How does an antibody grip a surface where greasy and polar groups sit side by side? This site on a DUF306 domain-containing protein from Rheinheimera mixes methionines and a phenylalanine with serines, glycines and charged residues across its strands and loops. A binder has to cover the nonpolar parts without stranding the polar ones away from water. All structures and binding outcomes here come from computation, not measurement.

The target sequence: MITSIRRATLLGATFSFAACQPPGLLSGQYIEVNPAGDDKALSLNFEQGSLSGFTGCNRAMGSFNIDKGELVVSQLAGTMMACSEQAMAREQAFTQFLQNKPLLSIEDKVLVLRKDDTEYRFVAQH

The starting antibody variable domains: VH: QVQLQESGPGLVKPSQTLSLTCSFSGFSLTSRYTFVGWIRQPSGKGLEWLAHIFGNDVKFYNPSLKSRLTISKDTSKNQVSLKITSVTAADTAVYFCAHLDMKELTYKYWGQGTLVTVSS VL: DIQMTQSTSSLSASVGDRVTITCRASQSVNGFLNWYQQKPGKAVKLLIYYASKLQSGVPSRFSGSGSGTDYTLTISSLQQEDFATYFCQQVFDFPLTFGQGTKLEIK

Folding the sequences together gives this model.
Amino acid sequence: MITSIRRATLLGATFSFAACQPPGLLSGQYIEVNPAGDDKALSLNFEQGSLSGFTGCNRAMGSFNIDKGELVVSQLAGTMMACSEQAMAREQAFTQFLQNKPLLSIEDKVLVLRKDDTEYRFVAQH
Amino acid sequence: QVQLQESGPGLVKPSQTLSLTCSFSGFSLTSRYTFVGWIRQPSGKGLEWLAHIFGNDVKFYNPSLKSRLTISKDTSKNQVSLKITSVTAADTAVYFCAHLDMKELTYKYWGQGTLVTVSS
Amino acid sequence: DIQMTQSTSSLSASVGDRVTITCRASQSVNGFLNWYQQKPGKAVKLLIYYASKLQSGVPSRFSGSGSGTDYTLTISSLQQEDFATYFCQQVFDFPLTFGQGTKLEIK
Repeated sequence: MITSIRRATLLGATFSFAACQPPGLLSGQYIEVNPAGDDKALSLNFEQGSLSGFTGCNRAMGSFNIDKGELVVSQLAGTMMACSEQAMAREQAFTQFLQNKPLLSIEDKVLVLRKDDTEYRFVAQH
Repeated sequence: QVQLQESGPGLVKPSQTLSLTCSFSGFSLTSRYTFVGWIRQPSGKGLEWLAHIFGNDVKFYNPSLKSRLTISKDTSKNQVSLKITSVTAADTAVYFCAHLDMKELTYKYWGQGTLVTVSS
Repeated sequence: DIQMTQSTSSLSASVGDRVTITCRASQSVNGFLNWYQQKPGKAVKLLIYYASKLQSGVPSRFSGSGSGTDYTLTISSLQQEDFATYFCQQVFDFPLTFGQGTKLEIK
């Protein structure tokens, strides 16, 4: 009677989600999960504070750090190839998303980047 | 107008550190769009990319040699340096530096190369 | 790592011949493929970038084509100065990797 009430209020549930992703150890190559239609898979590569990737049409490079669970990316330098309007629009959307400090998590070897209602998912390679 | 020139020790003994310098002119290594890279060619073999450094100090290394490589720049001297630790005979090669154009991602301008021999 | 294979290590040809050199990647490089020319005692020279774009100052007899994993360099009418070693390079993913080279010799 009395004891059951105190158990219900106790425990909530403080989940420690910081224990799942050691951001200072982010390393290696990640490839987009299930790109839509004929879209070429996006990719990100992390190497000791350096970031490179394929952004839909072009290769891009810069630096990164993890700050309070957010991926903070420097202004990127990229190649200047022309692709279809669809590929270029997708590239612009992804590069703007990266510049907006998306929340970073790693769930069962899936890298998840999230900002507002937009999410990108990548699997580790090797 | 763009020119690069490698300098190195010529002969290095095994287990020592190999130090190379690339001196360049005709561009400044200060922008995130410019970078200098190192490539080597062992005698009778193909080319192997080693590392490159951007003007904003972003760096990339060949993972097969990464623990032994250090690339750095001295912007005031227009120089890029490469160090390779714990050298063996397998590190005997001609070493090239090259200027990379980010827009095309190409080694557009190369130095003439400098031979380094690792021999006891 | 993306391996670049040039199946022919040397090729003999005569002045005036059409020459084709091939390069295969172990996975798609999405056109991020360059071609270089190397002669002894000379600086390496960029010929073709992004699979098919001709570098400024390179003669129009040089051309590149291909997509995905299969790429070619073509010299439409071989000249005396074209005898050299040619190698491809992918710049799609790190480490950047080169083919082992194709030496073009006088027949």

Residues are numbered sequentially along each chain, not by an antibody scheme. Each variant is built on and compared with the incumbent, the best design so far.

What happens on changing heavy valine 58 to alanine and light asparagine 30 to aspartate? The valine rests on target Gly62, the asparagine on target Lys40. The variant comes out far behind in the prediction, with no reliable binding arrangement. An acid beside a lysine looks attractive, but any benefit is hidden in the joint result.

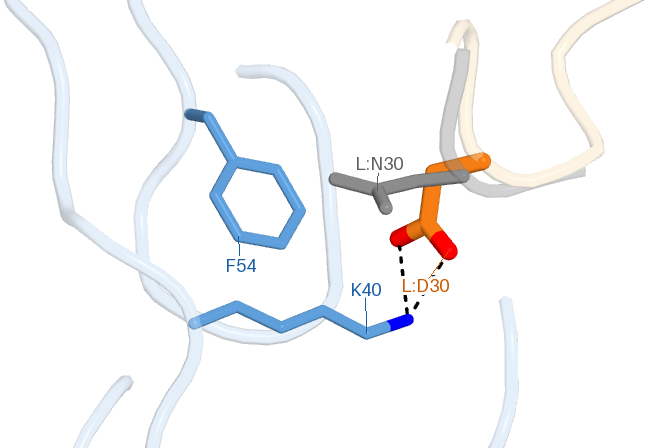
Light asparagine 30 (gray) to aspartate (orange), with target Lys40 and Phe54 in blue. Dashes in these pictures mark polar contacts in a single prediction; the description keeps to bonds found in a majority of the models.

How does heavy methionine 102 to histidine fare? The methionine lies against target Met61, Ala77 and Gly78. The modelled interaction gets much weaker, and the antibody's placement becomes uncertain. A rigid, polar ring probably fits this nonpolar patch less well than a flexible chain.

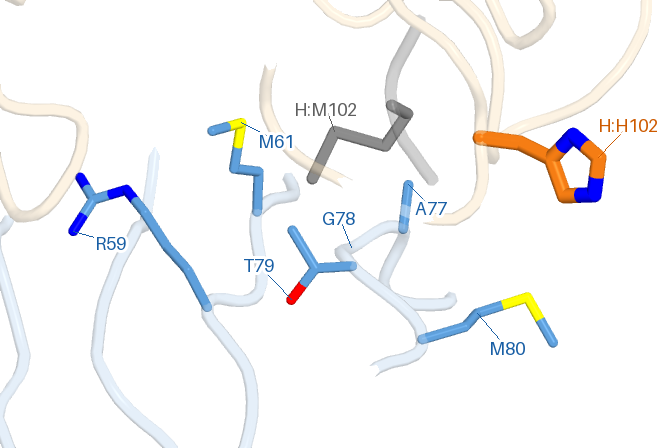
Heavy methionine 102 to histidine, near target Met61, Ala77 and Gly78.

What about heavy tyrosine 33 to glutamate with light phenylalanine 92 to proline? The tyrosine touches target Ala77. The phenylalanine meets target Phe54 and Arg59, and its backbone hydrogen-bonds to that arginine. The calculation strongly disfavors the pair and finds no convincing complex. Losing either ring could matter, as could proline's constraint on the backbone.

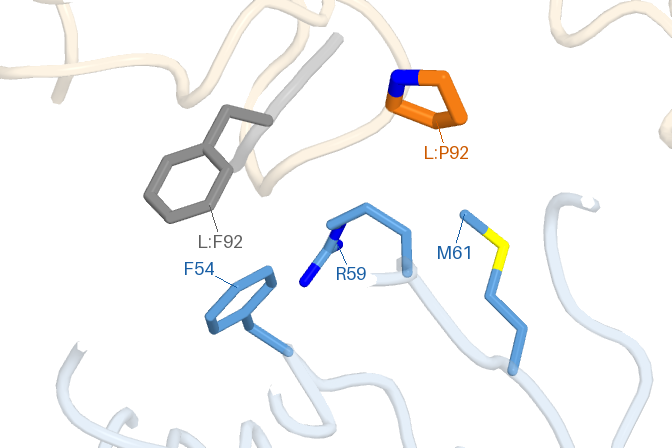
Light phenylalanine 92 to proline, overlaid on the incumbent's pose, with target Phe54, Arg59 and Met61.

What comes of combining heavy tyrosine 61 to asparagine, heavy lysine 103 to tryptophan and light valine 91 to methionine? The tyrosine's backbone hydrogen-bonds to target Glu47, the lysine lies against target Met80 and bonds to it backbone to backbone, and the valine grazes target Arg59. This is a far poorer predicted binder, without a dependable structure. The larger side chains may crowd the interface, but no single substitution can be blamed.

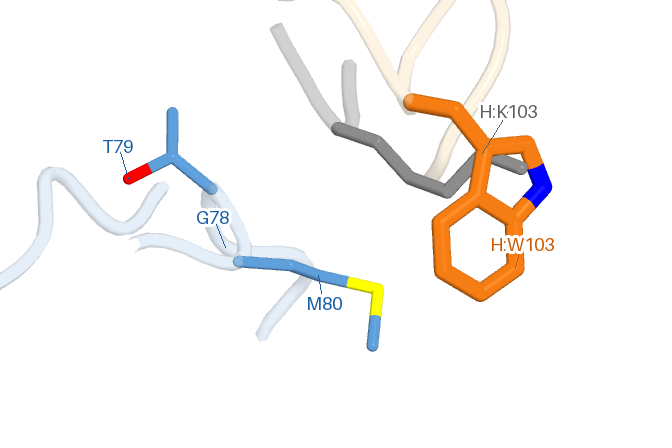
Heavy lysine 103 to tryptophan, overlaid on the incumbent's pose, with target Gly78, Thr79 and Met80.

And if heavy tyrosine 61 to asparagine comes with heavy glutamate 104 to alanine instead? The tyrosine has its backbone bond to target Glu47, while the glutamate only brushes target Met81. The prediction is about level, so the incumbent stays. The asparagine keeps the bond, the alanine skims target Thr79 and Met81, and the backbone of light Phe94 gains a hydrogen bond to target Gln29. Neither original side chain seems essential.

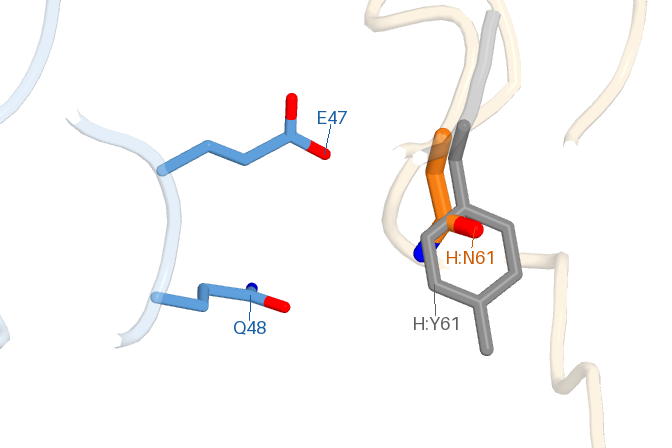
Heavy tyrosine 61 to asparagine, beside target Glu47 and Gln48.

What does heavy lysine 59 to isoleucine do? The lysine hydrogen-bonds through its backbone to target Ser50. The modelled interaction is essentially unchanged, and the substitution is not kept. The bond survives, presumably because it needs no particular side chain, and heavy Met102 picks up contact with target Arg59.

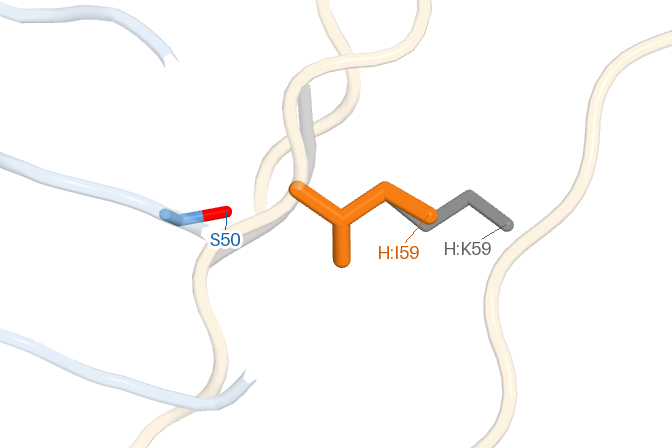
Heavy lysine 59 to isoleucine, beside target Ser50.

How do heavy arginine 32 to leucine and light phenylalanine 92 to glutamate perform together? The arginine lies against target Gln75 and Ala77, hydrogen-bonding to that glutamine and to the backbone of target Leu76. The phenylalanine covers target Phe54 and Arg59. The pair is predicted to destabilize the complex severely, leaving its geometry unresolved. Leucine cannot make arginine's side-chain hydrogen bonds, and glutamate offers no aromatic face, so both may contribute.

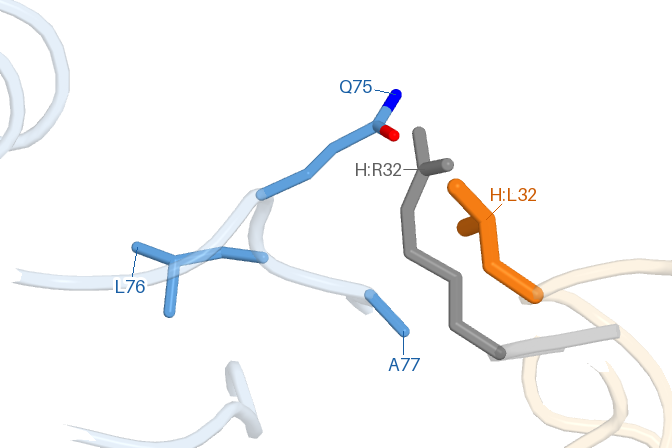
Heavy arginine 32 to leucine, with target Gln75, Leu76 and Ala77.

What is the effect of heavy phenylalanine 60 to valine? The ring spans target Ser50, Leu51, Ser52 and Met61. The variant falls far behind in the prediction and settles into no trustworthy pose. Valine is also hydrophobic, but probably too short to cover these strands.

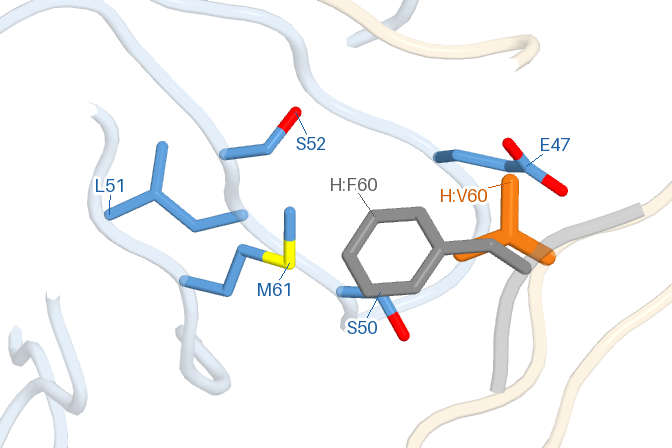
Heavy phenylalanine 60 to valine, overlaid on the incumbent's pose, with target Ser50, Leu51, Ser52 and Met61.

Where does heavy arginine 32 to serine lead? The arginine engages the target loop from Gln75 to Ala77. The modelled interaction gets weaker. Serine only grazes target Ala77 and the hydrogen bonds disappear, suggesting that this position needs reach as well as polarity.

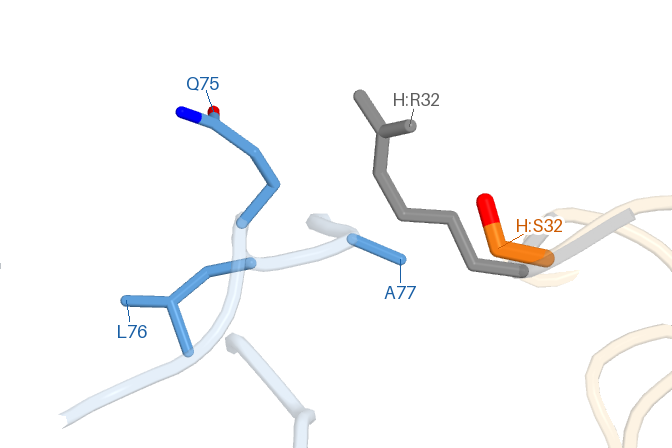
Heavy arginine 32 to serine, with target Gln75, Leu76 and Ala77.

How about heavy tyrosine 33 to glutamine? The tyrosine sits on target Ala77. The result is a poorer predicted binder. Glutamine keeps that contact and hydrogen-bonds to the backbone of target Gly78. Light Tyr50 gains a bond to the backbone of target Met80, and light Asp93 a salt bridge to target Arg59, while heavy Tyr61 loses its bond to target Glu47. The new polar contacts apparently do not repay what is given up, perhaps chiefly the ring's broad surface.

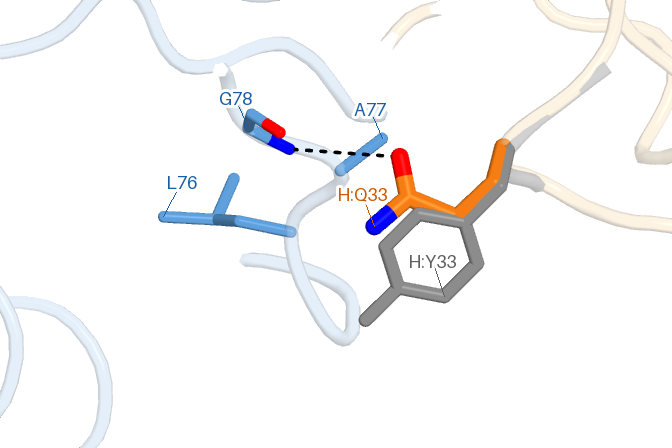
Heavy tyrosine 33 to glutamine, with target Leu76, Ala77 and Gly78.

What follows from heavy tyrosine 61 to phenylalanine, heavy glutamate 104 to aspartate and light phenylalanine 32 to valine? The tyrosine's backbone bonds to target Glu47, the glutamate skims target Met81, and light Phe32 nestles among target Phe54, Asn58, Arg59, Thr79 and Met81. The variant is heavily disfavored by the calculation, which cannot place it reliably. The heavy substitutions are conservative, so the lost light-chain ring is the likeliest cause, though it is not tested alone.

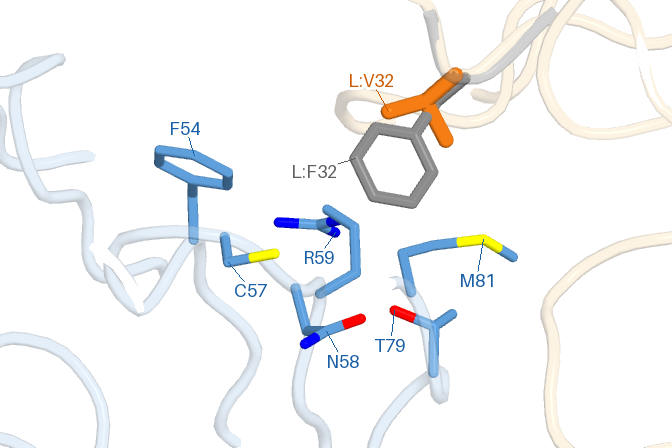
Light phenylalanine 32 to valine, overlaid on the incumbent's pose, with target Phe54, Asn58, Arg59, Thr79 and Met81.

How does the complex respond to heavy phenylalanine 60 to lysine? The ring lies across target Ser50 to Ser52 and Met61. The modelled interaction gets far weaker, with no clear binding mode. Lysine has the length that valine lacks, so a flat, nonpolar face is probably what counts here.

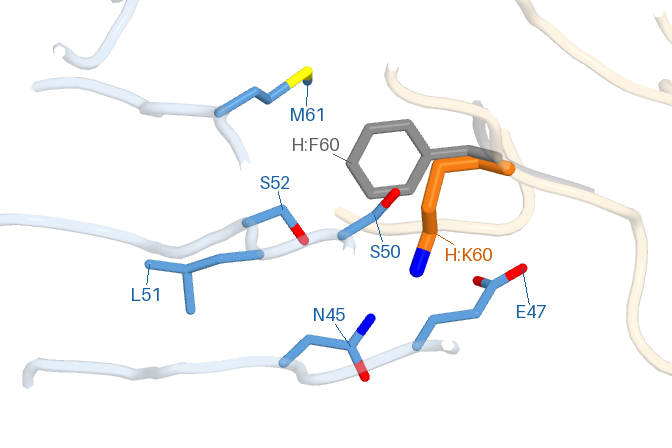
Heavy phenylalanine 60 to lysine, overlaid on the incumbent's pose, with target Glu47, Ser50, Ser52 and Met61.

What results from heavy phenylalanine 35 to tryptophan, heavy lysine 59 to isoleucine and light leucine 96 to glutamate? Only the lysine has a steady contact, its backbone bond to target Ser50. The variant comes out ahead in the prediction and becomes the incumbent, carrying all three substitutions forward. Heavy Trp35 reaches target Met61, heavy Ile59 keeps the backbone bond, and light Glu96 makes no consistent contact. Light Val91 gains a backbone bond to target Arg59, while heavy Tyr61 loses its own to target Glu47. Since the isoleucine was neutral alone, the gain plausibly involves the larger ring, the new acid or both.

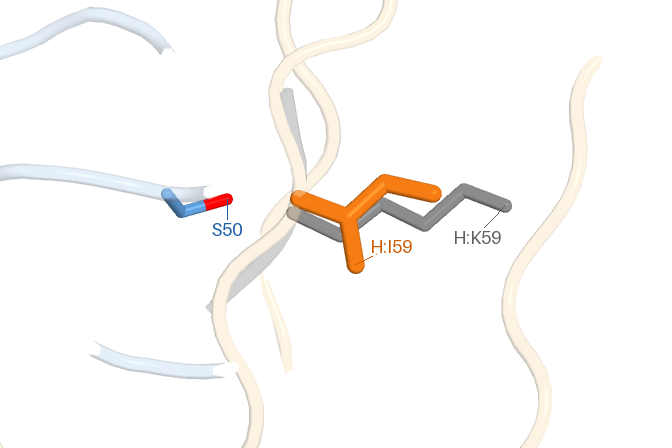
Heavy lysine 59 to isoleucine in this combination, beside target Ser50.

What happens with heavy phenylalanine 54 to methionine? This ring also leans on target Met61. The substitution is predicted to stabilize the complex and joins the incumbent. The new methionine only brushes target Met61 and Ala77, so the contacts do not explain the gain. A slimmer side chain may ease crowding near heavy Trp35.

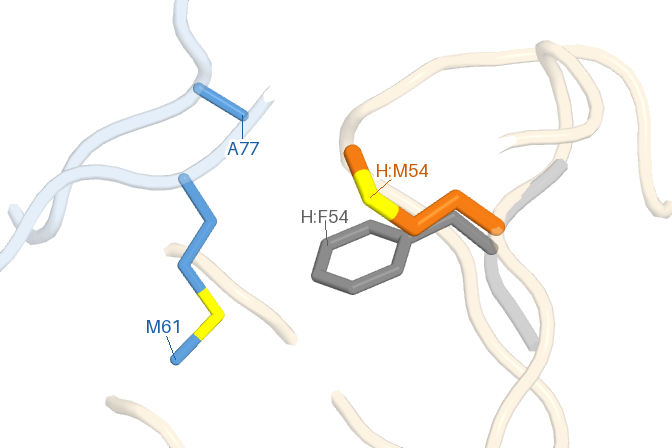
Heavy phenylalanine 54 to methionine, with target Met61 and Ala77.

And heavy methionine 54 to asparagine, together with heavy glutamate 104 to leucine? Both old residues make glancing contacts, the methionine with target Met61 and Ala77, the glutamate with target Thr79 and Met81. The calculation favors the variant, and both substitutions are kept. Heavy Asn54 has no persistent contact, and heavy Leu104 skims the same residues as its predecessor. Heavy Phe60 gains contact with target Glu47, while heavy Leu105 leaves target Met61. Less bulk at the first position or less charge at the second might help, but the cause is unclear.

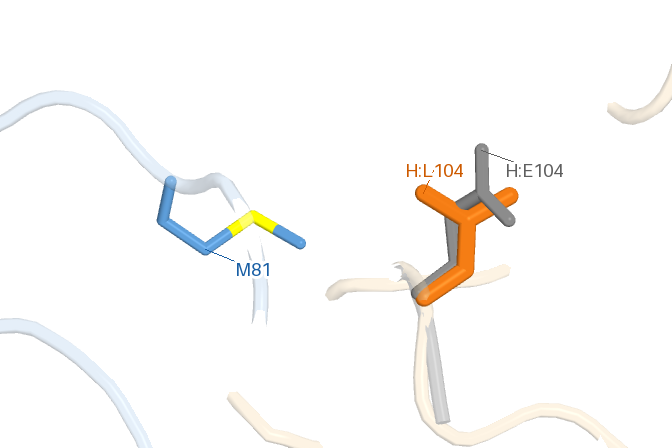
Heavy glutamate 104 to leucine, beside target Met81.

How do heavy tyrosine 33 to aspartate and heavy valine 58 to alanine fare? The tyrosine rests on target Ala77, and the valine now touches target Ser50 and Gly62. This is a much poorer predicted binder, so the incumbent stays. The aspartate scarcely reaches target Ala77, and the alanine retains only target Gly62. Heavy His52 meets target Met61, but heavy Phe60 loses target Glu47. Both substitutions shed nonpolar surface, a likely reason for the drop.

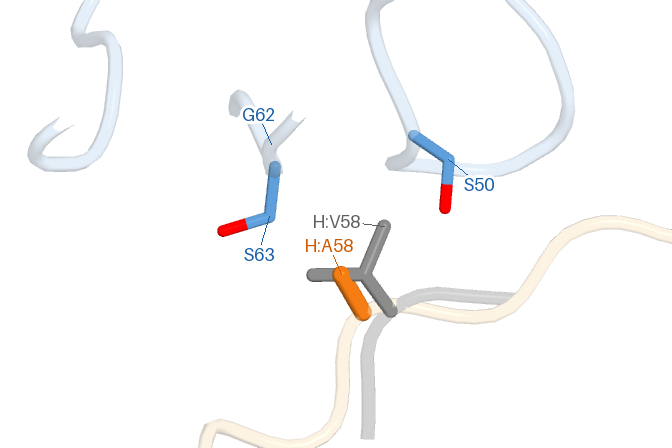
Heavy valine 58 to alanine, with target Ser50, Gly62 and Ser63.

The best design overall is therefore this incumbent: VH: QVQLQESGPGLVKPSQTLSLTCSFSGFSLTSRYTWVGWIRQPSGKGLEWLAHINGNDVIFYNPSLKSRLTISKDTSKNQVSLKITSVTAADTAVYFCAHLDMKLLTYKYWGQGTLVTVSS VL: DIQMTQSTSSLSASVGDRVTITCRASQSVNGFLNWYQQKPGKAVKLLIYYASKLQSGVPSRFSGSGSGTDYTLTISSLQQEDFATYFCQQVFDFPETFGQGTKLEIK

It carries heavy Trp35, Asn54, Ile59 and Leu104, plus light Glu96, and is a far better predicted binder than the start. Its confidently modelled interface includes salt bridges from light Glu96 to target Arg59 and from heavy framework residue Lys66 to target Glu47.

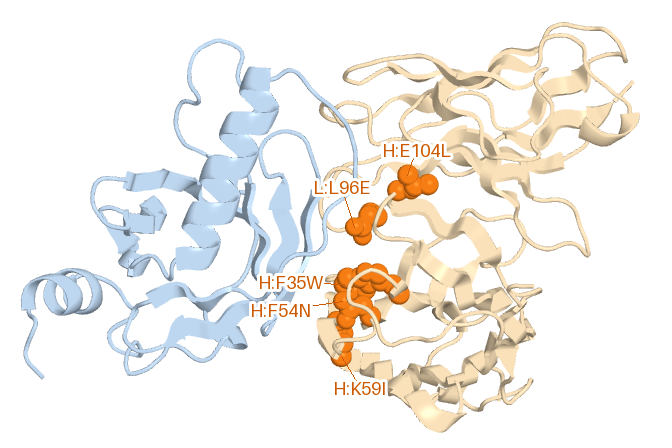
The whole final complex, with the target pale blue, the binder pale orange and side chains that differ from the start as orange spheres.

So what does this target want? The predictions favor broad aromatic faces, most clearly at heavy 60 over the target's Ser50 to Ser52 strand and at heavy 33 against target Ala77. Rings at light 32 and 92, near target Arg59, and valine at heavy 58 look useful too, although they were only changed in combinations. Around target Met61, the favored arrangement is a flexible methionine at heavy 102, tryptophan at heavy 35 and something slimmer than phenylalanine at heavy 54.

Polar groups are favored in specific places: a long hydrogen-bond donor at heavy 32 for target Gln75 and Leu76, and possibly an acid at light 96 for target Arg59. Heavy 59 and 61, whose hydrogen bonds come from the backbone, appear tolerant, as does the lightly engaged heavy 104. The predictions argue against shortening heavy 32, putting histidine at heavy 102, or trading the key aromatic rings for small, polar or charged side chains, even when a new hydrogen bond is on offer.